Edits to a nanobody modelled against a KTSC domain

The target is a bacterial KTSC domain-containing protein, with the sequence: MKPYKNISGKSGVIAYEIRERSIVVVFVGGDSYLYDYVRTGKREVEKMKELALQGWGLATYISMHVKDRYAQKIAG

The starting nanobody, numbered sequentially rather than by an antibody scheme, is: QVQLVESGGGSVQPGESLRLSCQASGRISNLFLMAWYRQAPGKQRELVARIFNDGLINYGDSAWGRFTISRDNTRNTVYLQMTSLNVEDTAVYYCNGIRIRTSGSITVNYYWGRGTQVTVSS

A model of the two together, with the target as the first chain:
């Protein structure tokens, strides 16, 4: 689990964990989601990994392109 | 469980400085991040600054380069150094801590202090 840089200072994402075929994203307020190749899609998951490492645009990408297509909501 | 206790608040005149402290009852090294929020009367709580366990820092808009967050793991304490205070900085300042556990299921816990009042008036 790594801190999200949040270069804009405006993102609701606080942390992420990159896995081979998935990514976990943790939001302010304690909600977290697993996005995998099956439910979310390989292209989207790999783009999310890039944005997570860059620290900019991840929340916007999820909102615009991924929406509710997570594999699992992780309880906080 | 972690308890957070803020101190260092008080009344000051515009242009003066204050240093807030937040001491944790548990090991601060187990927290993924610690943060300062503030809430003025009639306003929503807003982020002032946060510091992650790896040393990454985010500042909220209200800080404007005037505030500095730091941590001392030896004393289990996080600080907010506030300079060039103005009336708009009058608020209750809250300490926040977040723990993330990844053994098995991911669990996120957050902790809040009771707050410390900062009042800036001439």
């Amino acid at each position: 689990m790594k801190p999200y840089k949040n270069i804009s200072g405006k993102s609701g994402v606080i942390a992420y964990e990159i896995r081979e075929r998935s990514i976990v994203v943790v939001f302010v307020g304690g909600d977290s989601y697993l996005y995998d190749y099956v439910r979310t899609g390989k292209r989207e998951v790999e783009k999310m990994k890039e944005l997570a490492l860059q620290g900019w645009g991840l929340a916007t990408y999820i909102s615009m392109h991924v929406k509710d297509r997570y594999a699992q909501k992780i309880a906080g | 469980q972690v308890q957070l206790v803020e101190s260092g608040g008080g009344s000051v005149q515009p242009g003066e400085s204050l240093r807030l402290s937040c001491q944790a009852s548990g090991r601060i090294s187990n927290l993924f991040l610690m943060a300062w929020y503030r809430q003025a009367p009639g306003k929503q709580r807003e982020l002032v600054a946060r510091i992650f366990n790896d040393g990454l820092i985010n500042y909220g808009d209200s800080a404007w380069g005037r505030f500095t967050i730091s941590r001392d793991n030896t004393r289990n304490t996080v600080y907010l150094q506030m300079t060039s205070l103005n009336v708009e900085d009058t608020a209750v300042y809250y300490c926040n801590g977040i723990r993330i556990r990844t053994s098995g299921s991911i669990t996120v816990n957050y902790y809040w202090g009771r707050g410390t009042q900062v009042t800036v008036s001439s």

All structures and binding changes described here are computed predictions, not measurements.

The first variant is Leu56→Glu/Asn58→Glu/Ile106→Tyr. In the nanobody's CDR2, Leu56 rests against target Lys5 and Asn58 hydrogen-bonds to that lysine's backbone, while Ile106 in CDR3 contacts target Met1, Val24 and Ile74. The combination is expected to hurt, so the starting design remains the baseline. The variant cannot be placed reliably on the target, and either the added charges or the bulky ring could be responsible.

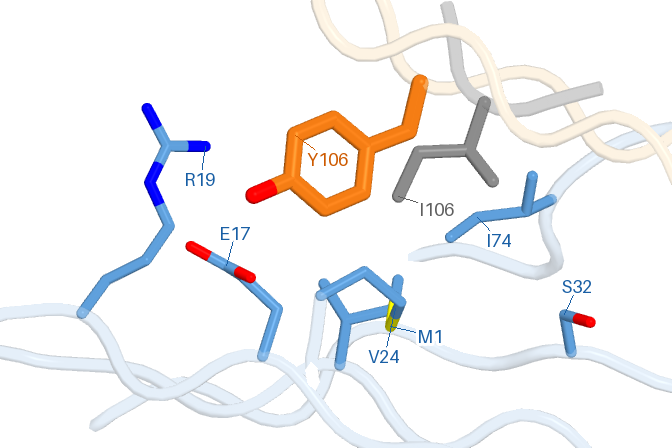
Ile106→Tyr near target Met1, Val24 and Ile74, with the old side chain in gray, the new one in orange and target residues in blue. In every panel, a dashed line is a polar contact in that particular model; the text goes by what most predictions agree on, which may be fewer bonds.

Ser105→Gly removes a CDR3 side chain that has no consistent contact with the target. The edit is predicted to be neutral and is not kept. Its modelled placement is uncertain, but the result suggests that the serine contributes little.

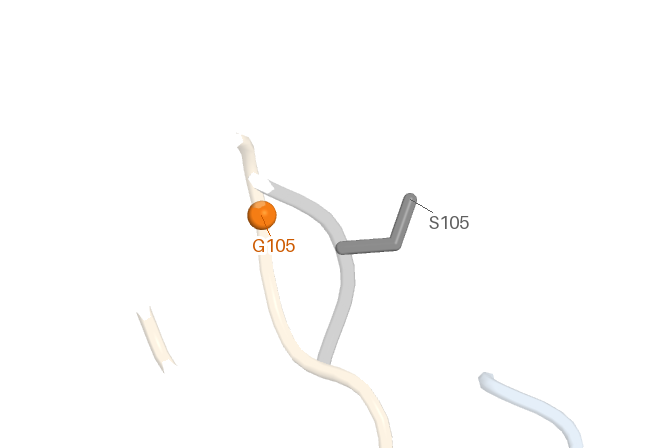
Ser105→Gly, with no target residue near enough to be drawn.

Tyr110→Ile replaces a CDR3 ring that only grazes target Gly29. This variant scores far above the baseline and takes its place. Ile110 sits firmly against Gly29, and the nanobody's Phe52 gains a contact with target Ile14. Glycine leaves its backbone exposed, and a compact, branched side chain probably fits that surface better, letting the rest of the nanobody settle closer.

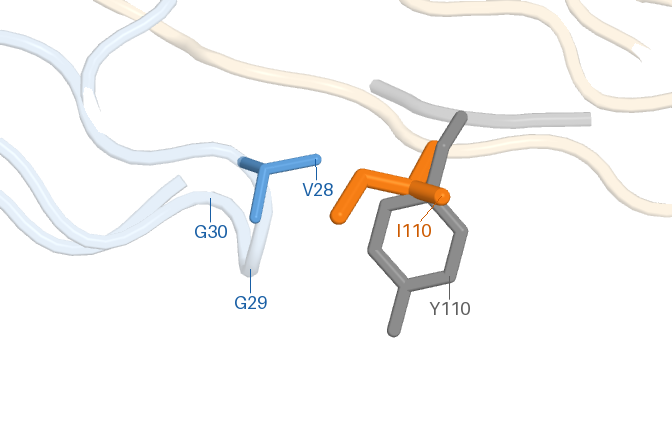
Tyr110→Ile beside target Val28, Gly29 and Gly30.

Leu33→Gly/Phe52→Val/Leu56→Asn alters three hydrophobic residues. Leu33 in CDR1 touches target Ile14, Phe52 in CDR2 spans Pro3 and Ile14, and Leu56 meets Lys5. The result is computed to be strongly unfavorable. Gly33 has no steady partner, Val52 reaches only Pro3, and Asn56 merely brushes that proline. Nanobody residues 54, 102 and 110 also lose contacts, although 47 and 108 gain some. The loss of nonpolar cover over Ile14 is a likely contributor.

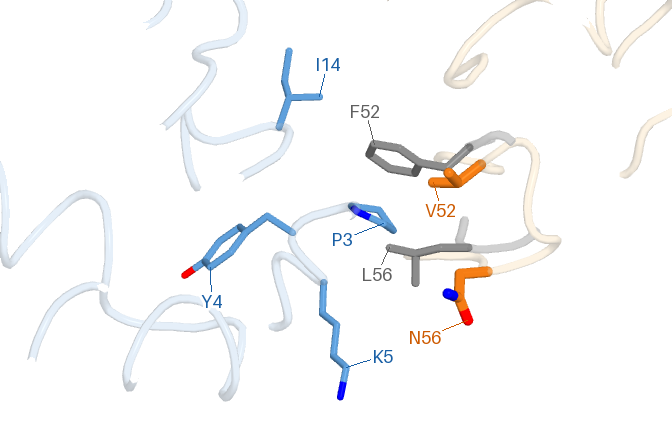
Phe52→Val and Leu56→Asn near target Pro3, Lys5 and Ile14.

In Phe52→Tyr/Asp54→Val/Val108→Tyr, the original Phe52 lies on target Pro3 and Ile14, Asp54 on Pro3, and the CDR3 residue Val108 on Gly30. The variant is predicted to be highly deleterious. No dependable complex emerges, so crowding by the much larger side chain at 108 is only one possible cause.

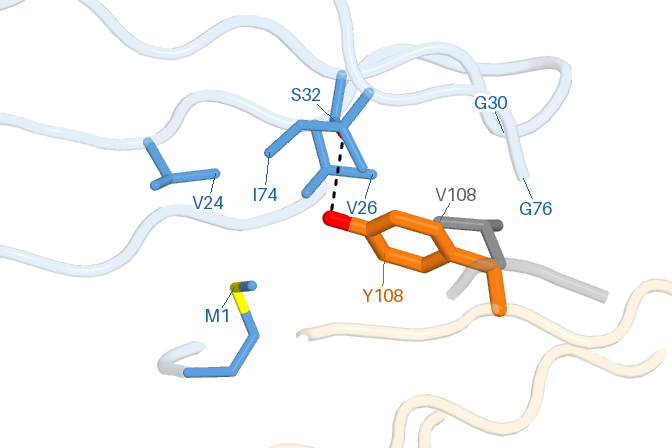
Val108→Tyr among target Val26, Gly30, Ser32 and Ile74.

Phe52→Tyr/Ile98→Leu/Ile106→Val is a more conservative set. Phe52 and the CDR3 residue Ile98 both touch target Ile14, and Ile106 contacts Met1, Val24 and Ile74. The set scores below the baseline. Tyr52 keeps Pro3 and hydrogen-bonds to the backbone of Ile14, and Leu98 still meets Ile14, but Val106 no longer reaches Val24 and Ile110 comes away from Gly29. The new hydrogen bond apparently does not make up for the lost packing.

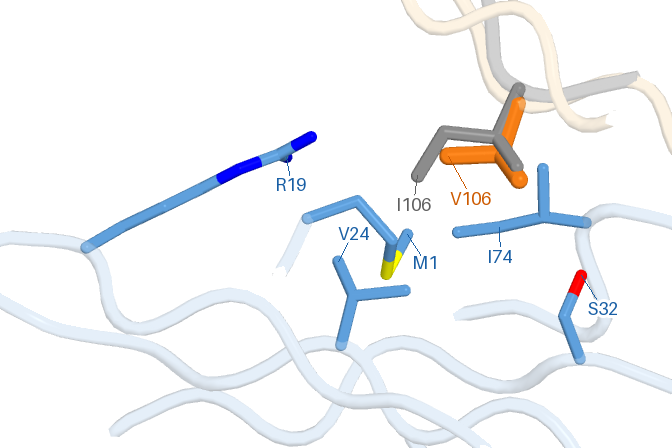
Ile106→Val near target Met1, Val24 and Ile74.

Arg50→Tyr/Asn53→Pro/Ile106→Thr changes the same CDR3 isoleucine and two peripheral CDR2 residues, with Arg50 skimming target Asn6, Ile14 and Val28 and Asn53 skimming Pro3. These edits are expected to hurt. Tyr50 lies against Ile14, Pro53 makes no lasting contact, and Thr106 trades its hydrophobic partners for a hydrogen bond to target Arg19. The nanobody's framework Tyr37 gains a hydrogen bond to the Gly29 backbone, and residues 98 and 108 add contacts, but 32, 54 and 56 each lose one near the target's N-terminus. Those losses, along with the nonpolar contacts at 106, may outweigh the gains.

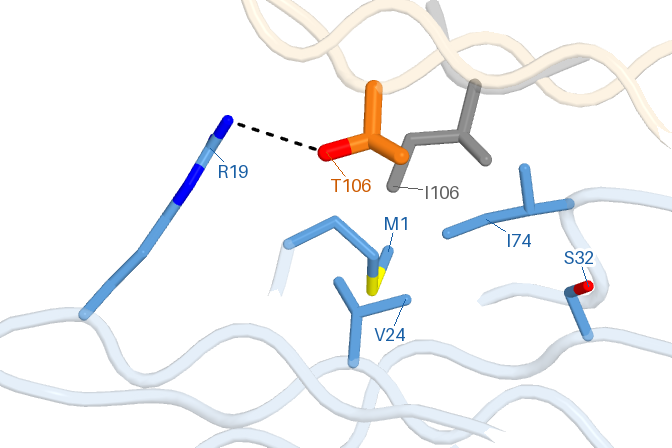
Ile106→Thr near target Met1, Arg19, Val24 and Ile74.

Phe32→Tyr/Leu33→Phe/Leu56→Phe enlarges three side chains. Phe32 in CDR1 nestles among target Met1, Lys2, Pro3 and Ala15, while Leu33 touches Ile14 and Leu56 touches Lys5. The variant falls far below the baseline in predicted binding. Its position on the target is unresolved, perhaps because closely fitted sites cannot take this much extra volume.

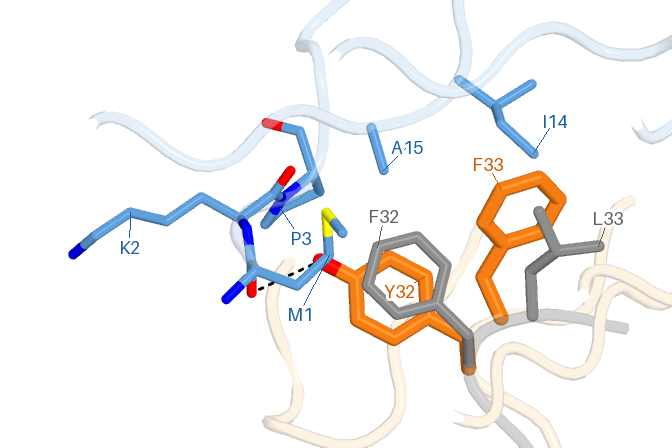
Phe32→Tyr and Leu33→Phe near target Met1, Pro3, Ile14 and Ala15.

Phe32→Tyr is next made alone, adding just a hydroxyl to the ring that sits among target Met1, Lys2, Pro3 and Ala15. It is computed to be strongly unfavorable. Again there is no trustworthy placement. As this baseline sits on the target, the hydroxyl may lack either room or a partner, and this edit could by itself account for the preceding result.

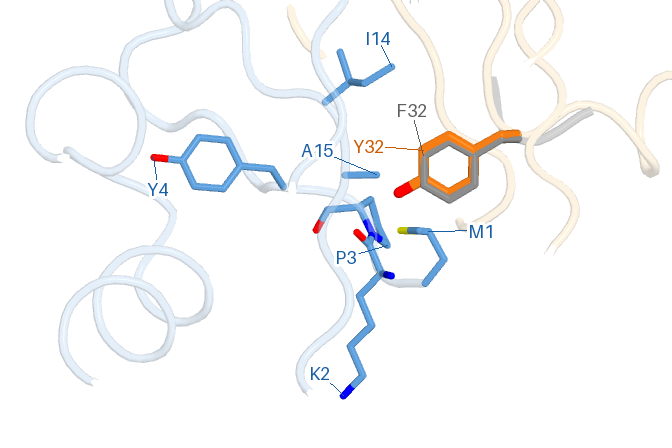
Phe32→Tyr surrounded by target Met1, Lys2, Pro3 and Ala15.

Ser105→Val/Val108→His/Ile110→Leu is confined to CDR3, where Ser105 now grazes target Ile74, Val108 meets Gly30 and Ile110 meets Gly29. It is expected to hurt considerably. The prediction settles on no clear arrangement. The two glycines may be better matched by side chains that branch near the backbone, as valine and isoleucine do, but the edits are not separated.

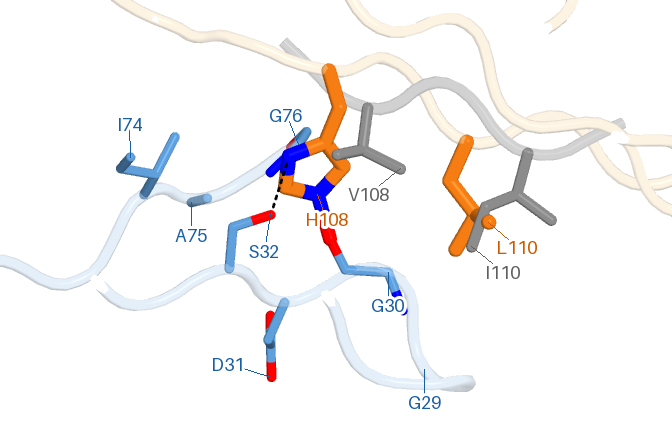
Val108→His and Ile110→Leu near target Gly29, Gly30 and Ile74.

Asn58→Tyr replaces the CDR2 amide that hydrogen-bonds to the backbone of target Lys5. The edit is predicted to be highly deleterious. Tyr58 makes only glancing contact with target Asn6, Ile7 and Ser8. The ring is probably too long to present its hydroxyl where the amide was, so a specific bond is lost with little in return.

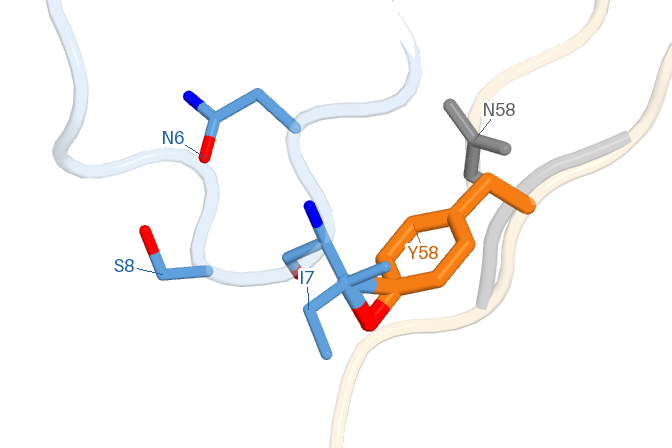
Asn58→Tyr near target Asn6, Ile7 and Ser8, with the old nanobody laid onto the new pose.

Arg50→Ile/Ser105→Leu/Ile106→Leu replaces Arg50, loosely associated with target Asn6, Ile14 and Val28, Ser105 at the edge of Ile74, and Ile106 on Met1, Val24 and Ile74. The variant scores below the baseline. Ile50 contacts Ile14 and Tyr37 engages Val28 and Gly29, but Leu105 finds no partner and Leu106 retains only Val24. The nanobody's Leu33 and Phe52 also leave Ile14, and Asp54 leaves Pro3. The gains around position 50 seem insufficient to offset these losses.

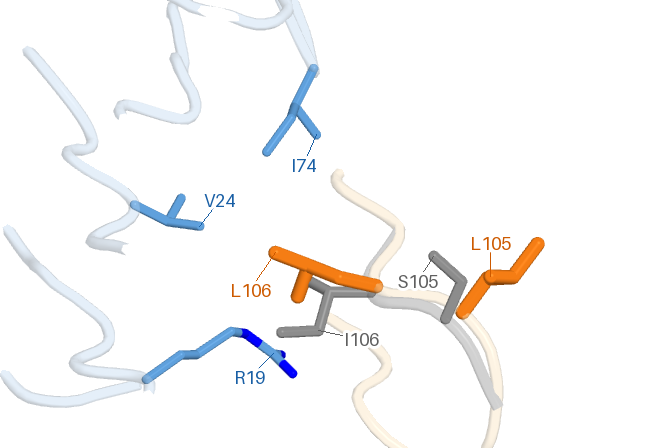
Ile106→Leu and Ser105→Leu near target Arg19, Val24 and Ile74, with the old nanobody laid onto the new pose.

Ile106→Val, on its own, trims one carbon from the side chain touching target Met1, Val24 and Ile74. It is predicted to be neutral, and the baseline stands. Valine keeps Met1 and Ile74, which suggests that the contact with Val24 is dispensable.

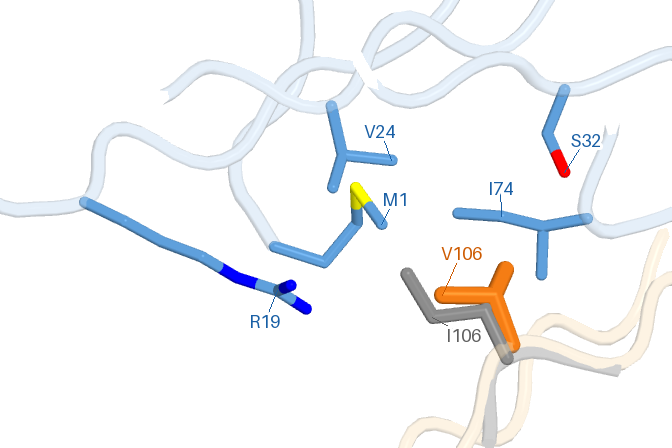
Ile106→Val near target Met1, Arg19, Val24 and Ile74.

Ile98→Leu moves the branch point of a CDR3 side chain that touches target Ile14. The change is computed to be unfavorable. Leu98 still meets Ile14, and the nanobody's Ile100 even gains target Val26, so the contacts do not explain the result. Taken with the neutral Ile106→Val, it makes Leu98 a plausible cause of the decline when both accompanied Phe52→Tyr.

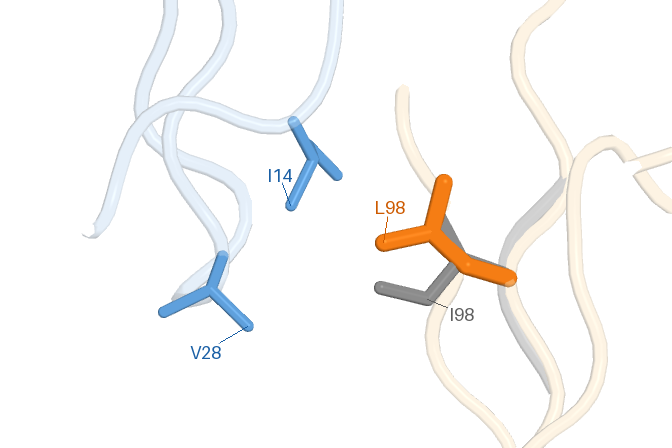
Ile98→Leu beside target Ile14 and Val28.

Leu33→Tyr puts an aromatic ring at the CDR1 position facing target Ile14. It scores far below the baseline. Tyr33 touches Ile14, but the nanobody's Phe52 and Ile98 no longer do. The larger side chain appears to hold its neighbours away from a residue that all three had shared.

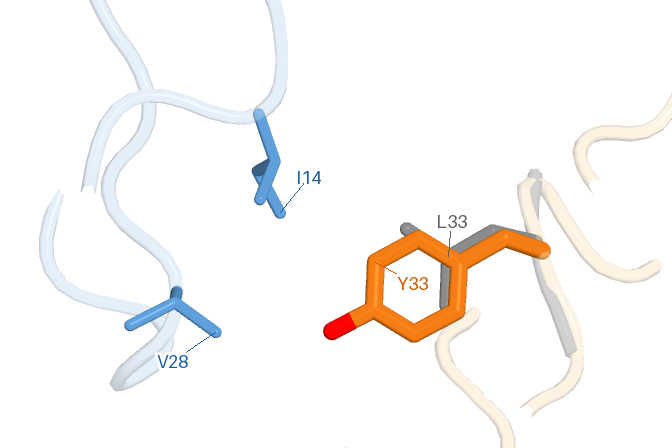
Leu33→Tyr beside target Ile14 and Val28.

Asp54→Thr/Thr102→Ser/Ile106→Val involves Asp54 on target Pro3, the CDR3 residue Thr102 on Met1, and Ile106 on Met1, Val24 and Ile74. The combination is expected to help and becomes the baseline. Thr54 and Ser102 keep their predecessors' partners, and Val106 again gives up Val24. Since Ile106→Val alone is neutral, the benefit probably involves the other edits. An uncharged threonine may suit the nonpolar proline ring better than aspartate, though the contacts leave this open.

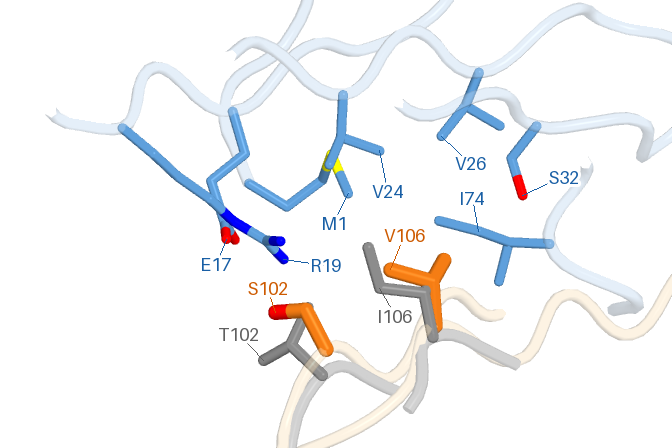
Ile106→Val and Thr102→Ser near target Met1, Glu17, Arg19 and Ile74.

Phe32→Tyr/Arg50→Leu/Ser102→Thr revisits Phe32, among target Met1, Lys2, Pro3 and Ala15, and Arg50, which skims Asn6, Ile14 and Val28. It also restores threonine where Ser102 touches Met1. The variant is predicted to be beneficial, and all three edits pass into the baseline. The nanobody shifts on the target. Tyr32 contacts Met1 and Ala15 and hydrogen-bonds to the Met1 backbone, Leu50 lies against Ile14, and Thr102 touches Met1 and Glu17 while its backbone bonds to Arg19. Tyr37 engages Val28 and Gly29, whereas Leu33 and Phe52 loosen from Ile14 and Thr54 leaves Pro3. The shift may give the Tyr32 hydroxyl a partner it lacked when introduced alone, but the credit belongs to the combination.

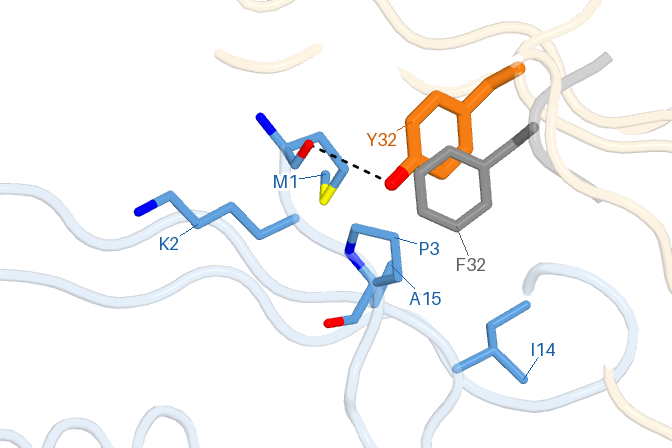
Phe32→Tyr near target Met1, Pro3 and Ala15.

In Leu33→Asn/Asn96→Phe/Ile100→Phe, Leu33 now only brushes target Ile14, while in CDR3 Asn96 hydrogen-bonds to the Gly29 backbone and Ile100 touches Met1. The variant is computed to be strongly unfavorable and is not retained. It has no reliable docked position. Phenylalanine cannot make the side-chain hydrogen bond at 96 and may crowd Met1 at 100, but neither effect is isolated.

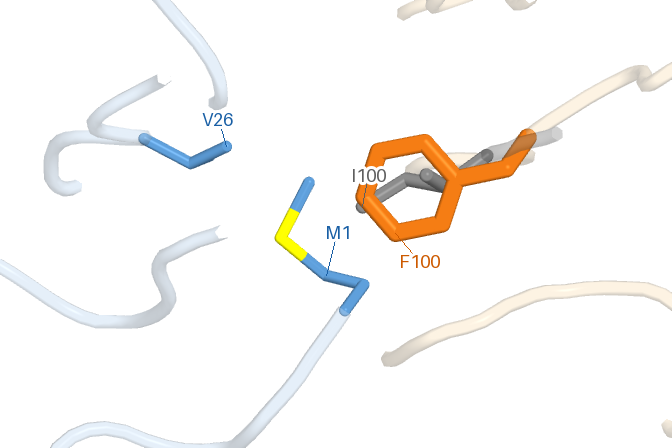
Ile100→Phe near target Met1 and Val26, with the variant laid onto the earlier design's pose.

The best design therefore carries Phe32→Tyr/Arg50→Leu/Asp54→Thr/Ile106→Val/Tyr110→Ile. It scores far above the starting nanobody, and its interface is predicted with confidence. Its sequence is: QVQLVESGGGSVQPGESLRLSCQASGRISNLYLMAWYRQAPGKQRELVALIFNTGLINYGDSAWGRFTISRDNTRNTVYLQMTSLNVEDTAVYYCNGIRIRTSGSVTVNIYWGRGTQVTVSS

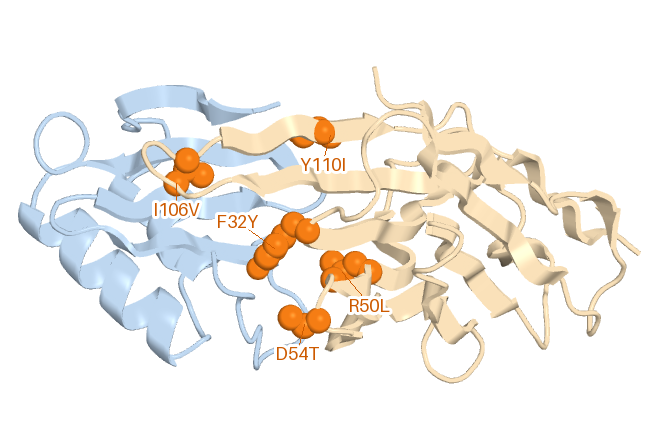
The final complex, with the target in pale blue, the nanobody in pale orange and the side chains that differ from the start as orange spheres.

The predictions favor a binder that covers this target's nonpolar patches with closely sized side chains and hydrogen-bonds to its exposed backbone. Compact, branched residues suit CDR3, where Ile98, Val108 and Ile110 cover target Gly30, Ser32, Ile74 and Ala75, and Tyr110→Ile is the only single edit predicted to help. Position 106, near target Val24, accepts isoleucine or valine. At the target's N-terminus, the nanobody's Tyr32, Ile100 and Thr102 gather around Met1, and Phe52 and Leu56 cover Pro3. Target Ile14 is met by nonpolar side chains throughout, finally Leu50. The polar anchors are nanobody Tyr37 and Asn96 to the Gly29 backbone, the backbone of residues 102 and 104 to target Arg19, and a salt bridge from framework Asp61 to target Lys10.

The predictions disfavor tyrosine in place of Leu33 or Asn58 and leucine in place of Ile98. Rings at positions 96, 100, 106 and 108 also warrant caution, although they appear only in combinations. Tyrosine at 32 and leucine at 50 are best kept with the edits that accompany them, since Tyr32 alone is computed to be strongly unfavorable on an earlier baseline, and other variants that bring position 50 against Ile14 score below theirs.